A minibinder for a bacterial arginine repressor

Target, the arginine repressor: MGKKKLRHQRIRNLIQSQVISSQHVLLRELTKEGLKISQATLSRDLNELGVVKIRTKNGQYRYVETKESESLTVQTWLEKELLAFLNEYVTVGNLVVLKTSSGNASGVAKSLDEVHWPEVVGTVAGDDTILVITRTKKDAANVMKKIKLIAG

Starting binder: SLERRFRRRWAESGAANLGRDPRERNPAIRDDPEYRGLLRRKRRAIRGMQRSLDDPAAFDRHQDAFIRATRALTARYKASQ

Here is the predicted structure of the unmutated complex.
Amino acid sequence: MGKKKLRHQRIRNLIQSQVISSQHVLLRELTKEGLKISQATLSRDLNELGVVKIRTKNGQYRYVETKESESLTVQTWLEKELLAFLNEYVTVGNLVVLKTSSGNASGVAKSLDEVHWPEVVGTVAGDDTILVITRTKKDAANVMKKIKLIAG
Amino acid sequence: SLERRFRRRWAESGAANLGRDPRERNPAIRDDPEYRGLLRRKRRAIRGMQRSLDDPAAFDRHQDAFIRATRALTARYKASQ
């Protein structure tokens, strides 16, 4: 792996594992790992990696890759849809059955597919019902736990 | 943008539900002034979201009002069972 590729991987690892709120903090953390680079080099690296600074729920800032920023957006919108439209939910074996307001199942299911939870193999939506398909009872329980944390 | 696409989908989903909720046909609920007030707030919020697709702050305010009204309607319906 070339020096630039290794440096880029270190930057990805840091921003993924820590809340880094400024380029100065990121440079300091990289120095702790033995990488001595200029702020200009770091700025070019962030641009090449597609790293952006986003505002978190707490009002703090953190660096994320553009893909992660989109993932956080999708998660936020799923949470709003569950709060607004989810009426009932229950597990049946490896299925999670979600009951929604009339006409809202397909929108909620689409958002659930877009969040790409690893437990979810897929979804089927009718007018007011979503079948969330998982591989195992344990995966269904994990999905149920995630939904309960959002919707109560 | 991704955010705007979500706002459009959300506003359209809310509009598709107007008049389709079978709970609005229950006389014990339909004629309740508090339920009808919540339903008016829900409808106003939907219109607000539809008009605010390019104004995220205004959209968020209308979306929050929609969520609050919808949850209150559901809670009131569950209590009537």
């Amino acid at each position: 792996m070339g020096k630039k590729k290794l440096r880029h991987q270190r930057i990805r690892n840091l921003i993924q594992s820590q809340v880094i709120s400024s380029q100065h903090v990121l440079l300091r953390e990289l120095t702790k790992e033995g990488l001595k680079i200029s702020q200009a080099t770091l700025s070019r690296d962030l641009n090449e990696l597609g790293v952006v600074k986003i505002r978190t729920k707490n009002g703090q800032y953190r660096y994320v890759e553009t893909k992660e920023s989109e993932s956080l957006t999708v998660q936020t919108w799923l949470e709003k849809e569950l709060l607004a439209f989810l009426n009932e939910y229950v597990t049946v074996g490896n299925l999670v059955v979600l009951k929604t307001s009339s006409g809202n199942a397909s929108g909620v299911a689409k958002s659930l597919d877009e969040v790409h939870w690893p437990e979810v193999v897929g979804t089927v939506a009718g007018d007011d019902t979503i079948l969330v398909i998982t591989r195992t009872k344990k995966d269904a329980a994990n999905v149920m736990k995630k939904i309960k944390l959002i919707a109560g | 943008s991704l955010e705007r696409r979500f706002r459009r989908r959300w506003a359209e989903s809310g509009a598709a539900n107007l008049g389709r909720d079978p709970r609005e046909r229950n006389p014990a609920i339909r004629d309740d002034p508090e339920y009808r007030g919540l339903l008016r707030r829900k409808r106003r919020a939907i219109r607000g979201m539809q008009r605010s697709l390019d104004d995220p702050a205004a959209f968020d305010r209308h979306q929050d009002a929609f969520i609050r009204a919808t949850r209150a309607l559901t809670a009131r319906y569950k209590a009537s069972q």

The site centers on a helical face of the target bearing Thr73, Val74, Trp77, Lys80, Ala84 and Phe85, and extends to a polar region around Ser102, Lys110 and Asp127. The binder meets it mainly with helices 1 and 4. All structures and binding effects here are computational predictions, not measurements.

Each step makes substitutions in the reference, the best design so far. Substituted residues are always the binder's, and the partners they touch are the target's.

1. E3T/N17Q/I67D. Glu3 touches Thr73 and hydrogen-bonds to Trp77, Asn17 hydrogen-bonds to Ser102 and Asn104, and Ile67 lies against Lys80. Predicted binding is far worse than the reference's. No reliable pose emerges, leaving the cause open.

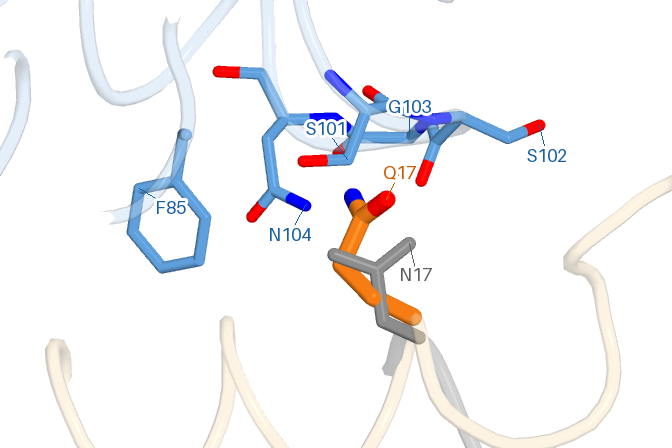
N17Q overlaid on the earlier pose near target Ser102 and Asn104, with the old side chain gray, the new orange and the target blue. Here and below, any dashes link polar atoms that lie close in one sampled model; the discussion ignores those that don't recur across predictions.

2. R7F/W10S/R20H. Arg7 rests on Trp77, Trp10 nestles among Trp77, Lys80, Glu81, Ala84 and Phe85, and Arg20 forms a salt bridge with Asp127. The substitutions severely compromise predicted affinity. The pose is uncertain, but serine probably cannot fill the space a ring leaves.

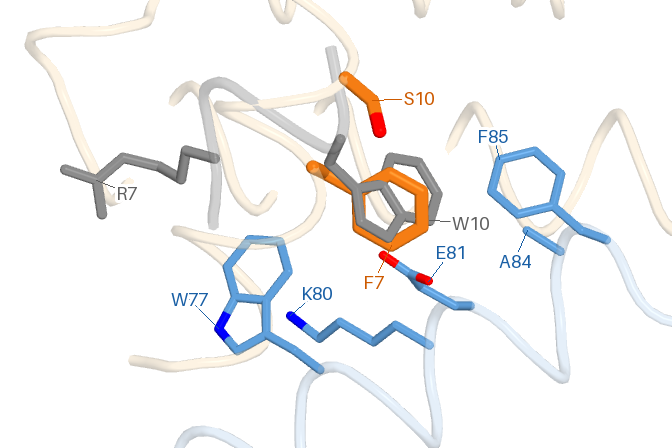
W10S and R7F overlaid on the earlier pose, by target Trp77 and Phe85.

3. W10F/L18E/S52A. Of these positions, only Trp10, between Trp77 and Phe85, steadily touches the target. The variant is predicted to outbind the reference and replaces it. Phe10 keeps all of tryptophan's partners. Binder Ser13 gains contact with Phe85 and Ile67 with Ala84, although hydrogen bonds to target Asn104 and Asn87 go. The smaller ring may allow closer seating, but its effect is not isolated.

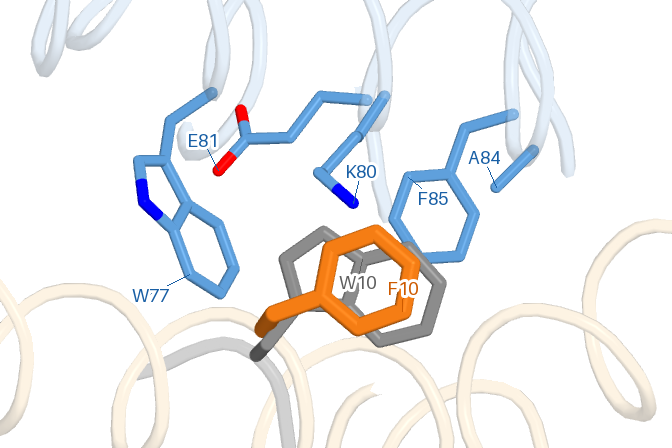
W10F among target Trp77, Lys80, Glu81, Ala84 and Phe85.

4. S13E/N17H/T70N. Ser13 touches Phe85 and bonds through its backbone to Asn104, Asn17 bonds to Ser102's backbone, and Thr70 grazes Ala84. In the prediction, this set roughly matches the reference and is not kept. Those bonds survive and Asn70 adds one to Ala84's backbone. However, Glu13 approaches the like-charged Glu81 and binder Arg20 loses its salt bridge, so gains and losses may cancel.

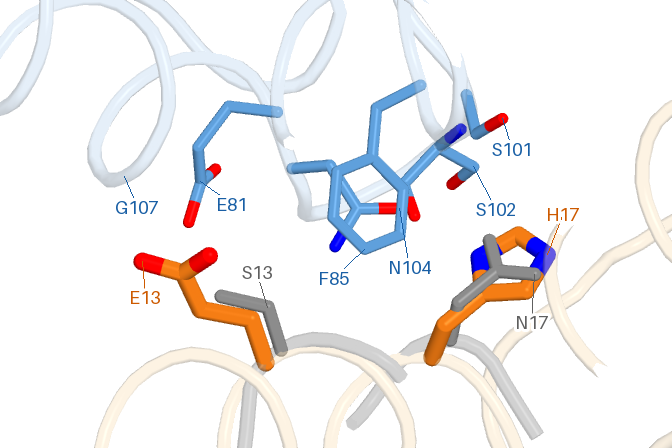
S13E and N17H near target Glu81, Phe85, Ser102 and Asn104.

5. F6L/S13E/G19Y. Phe6 covers Thr73, Val74 and Trp77, Ser13 meets Phe85 and Asn104, and Gly19 has no steady partner. The prediction is a large impairment, with no dependable pose. Since step 4 tolerates Glu13, suspicion falls on the lost ring or on replacing a flexible loop glycine.

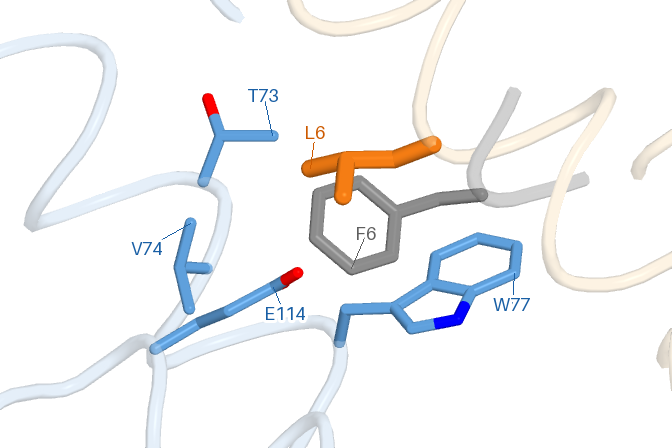
F6L beside target Thr73, Val74 and Trp77.

6. A11L/G14I/N26E. Gly14 only brushes Phe85, while Ala11 and Asn26 make no steady contact. Predicted binding is far better, and this becomes the reference. Ile14 now presses on Phe85, while Leu11 and Glu26 stay clear of the target. Binder Asp60 and Asp64 gain salt bridges to Lys80, and binder Arg71 bonds to Ala151's backbone. Isoleucine plausibly supplies missing hydrophobic contact, and replacing glycine may steady the helix, though credit belongs to the whole set.

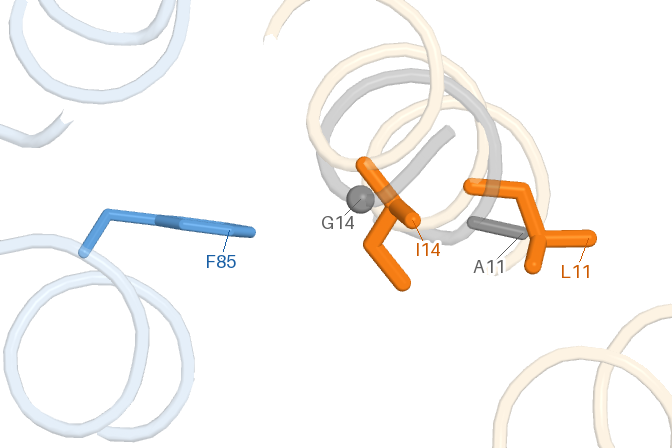
G14I and A11L with target Phe85.

7. E3F/R9K/F10I. Glu3 touches Thr73, and Phe10 sits between Trp77 and Phe85. Arg9 lies against the like-charged Lys110, hydrogen-bonds to Ser111 and pairs with Glu114. Computed affinity drops sharply, and no placement is trustworthy. Isoleucine may fit poorly where rings sit, and lysine may not reproduce arginine's bonds.

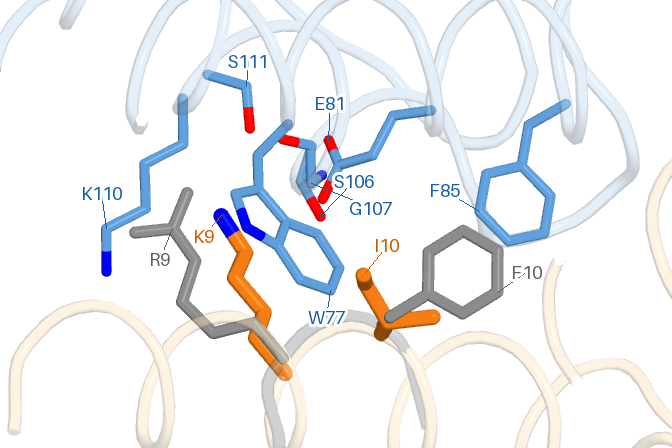
F10I and R9K overlaid on the earlier pose, near target Trp77, Phe85 and Lys110.

8. F6M/R9E/F10W. Phe6 and Phe10 flank Trp77, and Arg9 engages Ser111 and Glu114. The binder is expected to fall far short of the reference. Met6 loses Thr73, Glu9 trades arginine's bonds for a salt bridge to Lys110, and Trp10 bonds to Glu81 but loses Lys80 and Ala84. Binder Ser13 also loses its contacts. The new polar links apparently cannot compensate.

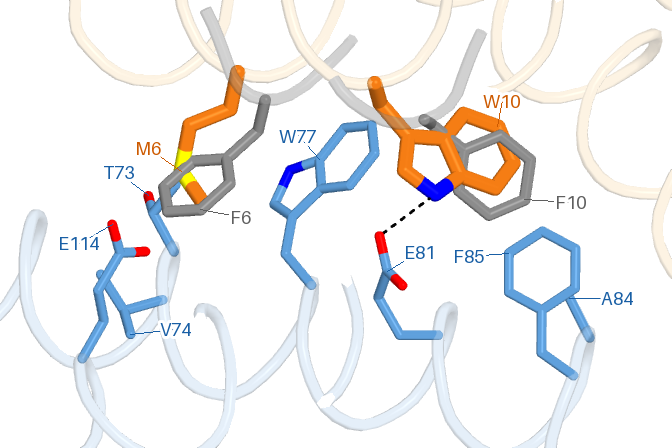
F10W and F6M near target Val74, Trp77, Glu81 and Phe85.

9. R20Q/D64E/I67V. Arg20 touches Ser102 and pairs with Asp127, Asp64 pairs with Lys80, and Ile67 spans Lys80, Leu83 and Ala84. This set underperforms the reference in the prediction. Both salt bridges vanish and Val67 no longer reaches Lys80, which probably outweighs a new hydrogen bond to it from binder Gln63. Keeping the charge at position 64 does not preserve the pairing here.

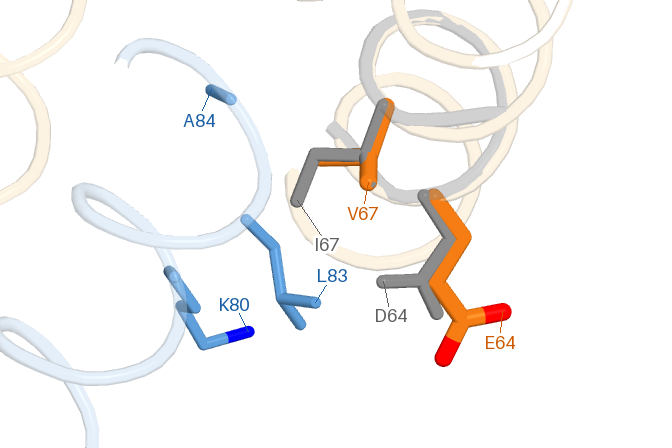
I67V and D64E by target Lys80, Leu83 and Ala84.

10. F6E/I14L/F59Y. Phe6 and Phe59 both contact Trp77, and Ile14 contacts Phe85. A large impairment is predicted. No pose is convincing, but burying glutamate against Val74 and Trp77 would likely be costly.

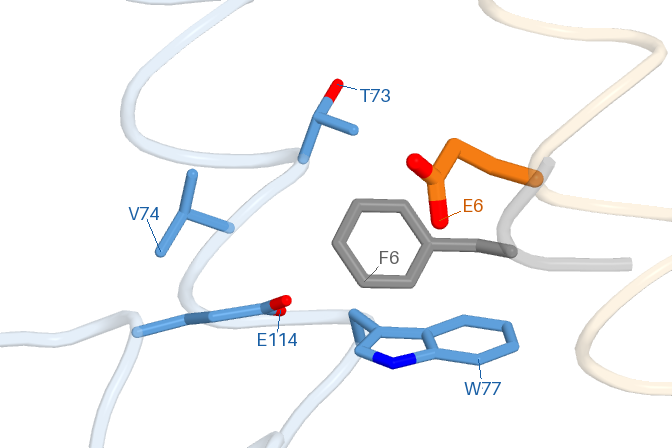
F6E beside target Thr73, Val74 and Trp77.

11. F59R/Q63R/K78A. Phe59 leans on Trp77, Gln63 on Trp77 and Lys80, and Lys78 skims Asn87. Modelled binding is far worse, without a settled pose. The arginines may remove packing while bringing positive charge near Lys80.

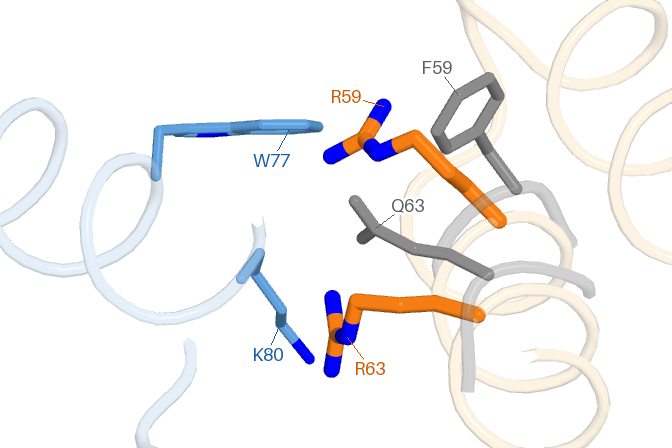
Q63R and F59R overlaid on the earlier pose, by target Trp77 and Lys80.

12. F6Q/S13Y/F59Y. Phe6 and Phe59 border Trp77, and Ser13 meets Phe85 and Asn104. The substitutions greatly weaken predicted affinity. The pose shifts, and none of the new residues holds a steady contact. Glutamine may be too polar for this patch, or tyrosine too bulky at position 13.

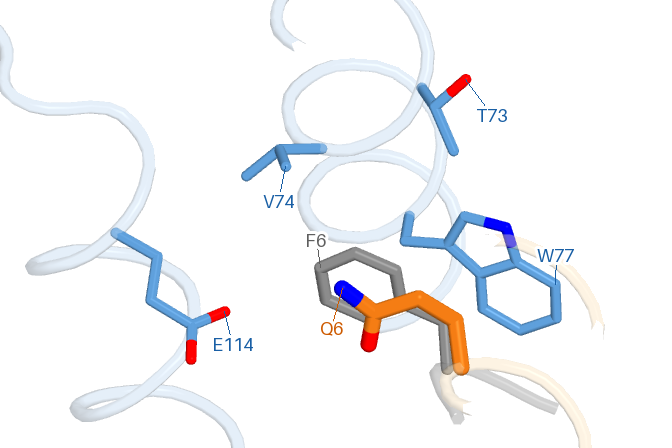
F6Q with target Thr73, Val74 and Trp77.

13. L2H/R9E/I67Y. Leu2 touches Glu70 and Thr73, Arg9 pairs with Glu114, and Ile67 spans Lys80, Leu83 and Ala84. The binder is predicted to trail the reference badly. No reliable pose explains why, though this charge reversal at position 9 also accompanies the loss in step 8.

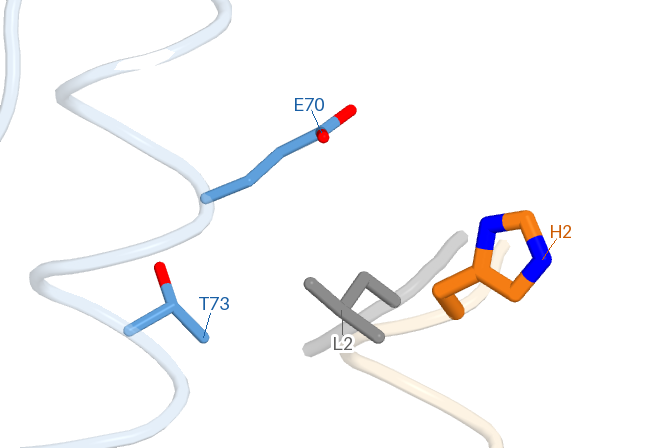
L2H overlaid on the earlier pose, by target Glu70 and Thr73.

14. R7E/A16E/I67L. Arg7 rests on Trp77, Ala16 grazes the Ser102–Asn104 stretch, and Ile67 reaches Lys80, Leu83 and Ala84. The set ranks below the reference in computed binding. Glu7 keeps Trp77 and Glu16 meets Gly103, but Leu67 loses Lys80. Binder Asp64 also loses its salt bridge and Phe66 its contact with Phe85, suggesting that helix 4 seats less well.

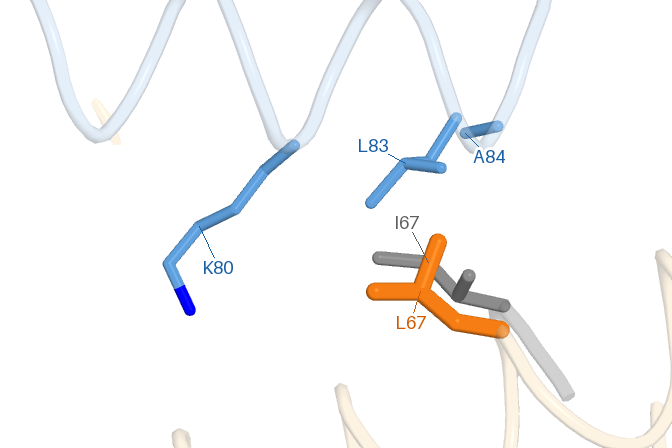
I67L by target Lys80, Leu83 and Ala84.

15. L2N/R7W/I67T. Leu2 touches Glu70 and Thr73, Arg7 touches Trp77, and Ile67 lies across Lys80, Leu83 and Ala84. The prediction is an impairment. The binder adopts a different pose, with Trp7 on Leu131, Thr67 on Ile133 and Asn2 unengaged. Two lost hydrophobic side chains may make the original placement less favorable.

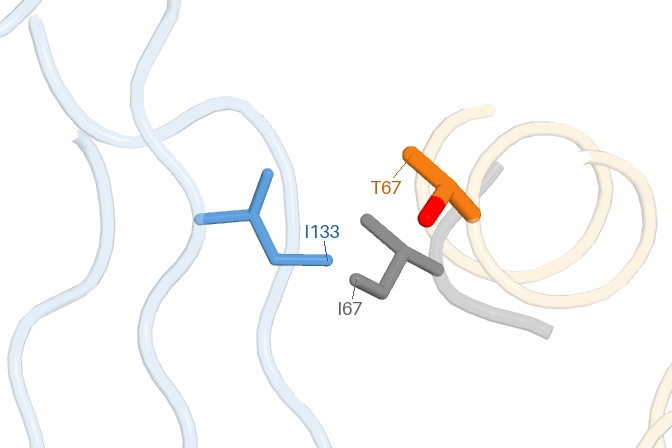
I67T near target Ile133, with the old binder overlaid on the new pose.

16. F6V/Q63W/D64W. Phe6 covers Thr73, Val74 and Trp77, Gln63 touches Trp77 and Lys80, and Asp64 pairs with Lys80. Predicted binding is far worse. Val6 retains only Trp77, Trp63 moves to Lys80 and Leu83, and Trp64 finds no steady partner. Added bulk seemingly replaces neither the ring's coverage nor the salt bridge.

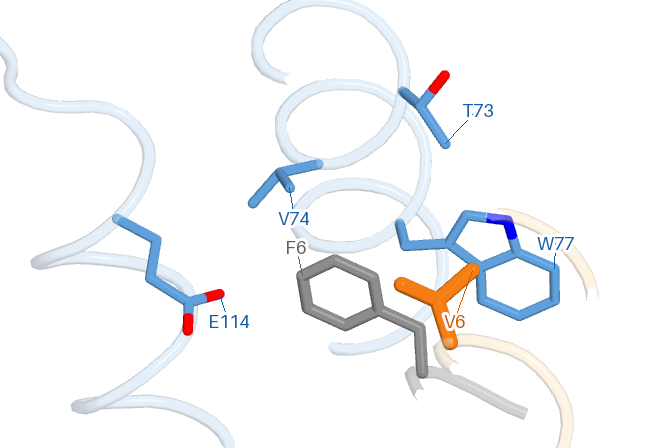
F6V beside target Thr73, Val74 and Trp77.

17. F6I/R7K/T74Q. Phe6 spans Thr73, Val74 and Trp77, Arg7 rests on Trp77, and Thr74 brushes Asn87. Expected affinity falls steeply. Lys7 keeps Trp77 and Gln74 gains a hydrogen bond to Asn87, but Ile6 reaches only Trp77 and binder Glu3 leaves Thr73. Lost coverage at the start of helix 1 is the likeliest cause.

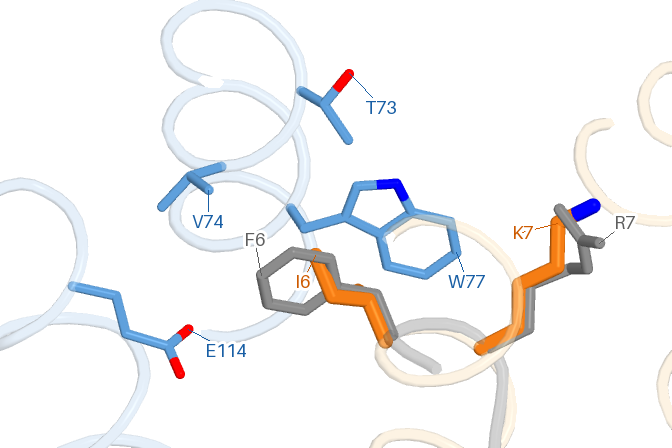
F6I and R7K near target Thr73, Val74 and Trp77.

18. F59Y/D60E/F66V. Phe59 touches Trp77, Asp60 pairs with Lys80, and Phe66 contacts Phe85. The binder is predicted to underperform the reference. Tyr59 keeps Trp77 and Glu60 pairs with both Lys80 and Arg55, yet Val66 loses Phe85 and binder Glu3 loses Thr73. The lost packing may outweigh the extra salt bridge.

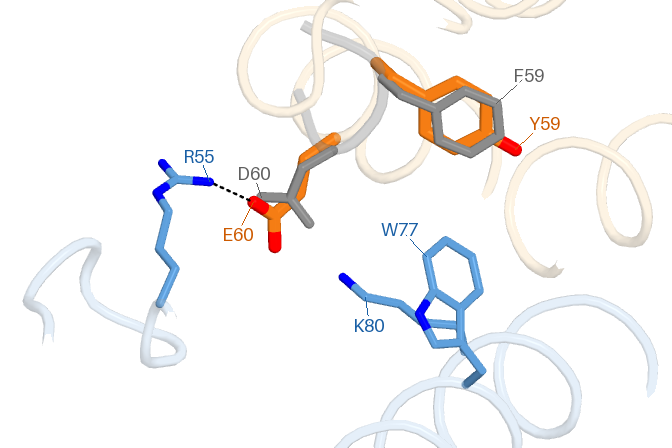
D60E and F59Y by target Arg55, Trp77 and Lys80.

The best design is that of step 6, carrying W10F/A11L/G14I/L18E/N26E/S52A, and it is predicted to bind far better than the start.

Final binder: SLERRFRRRFLESIAANEGRDPREREPAIRDDPEYRGLLRRKRRAIRGMQRALDDPAAFDRHQDAFIRATRALTARYKASQ

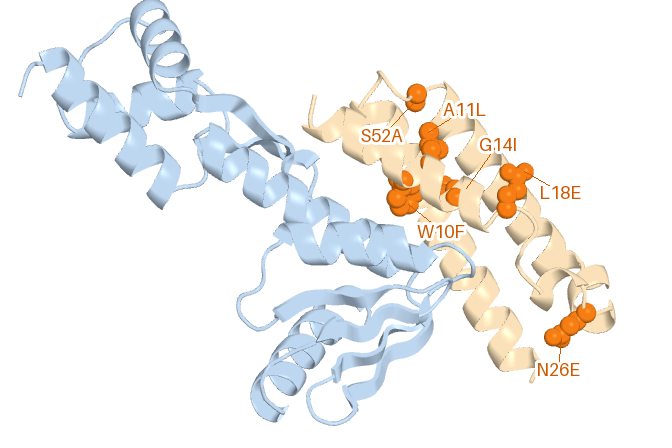
The final complex, target pale blue and binder pale orange, with side chains that differ from the start as orange spheres.

Because substitutions come in groups, preferences at single positions are inferences. Above all, the predictions favor hydrophobic cover for target Trp77 and Phe85, supplied by binder Phe6, Phe10, Ile14, Phe59 and Phe66. Every variant replacing Phe6 fares far worse, even with another hydrophobic residue. Position 10 appears to need an aromatic ring, preferably phenylalanine, and position 67 does best with isoleucine.

Around this core, the predictions favor binder Asp60 and Asp64 beside target Lys80, Arg9 toward Ser111 and Glu114, and Arg20 toward Asp127, though step 4 loses that last pairing at no net cost. Binder positions 13, 17 and 70 tolerate some polar changes. The predictions argue against shrinking or charging the core residues, reversing the charge at position 9, adding positive charge near Lys80, and trading packing for an extra polar contact.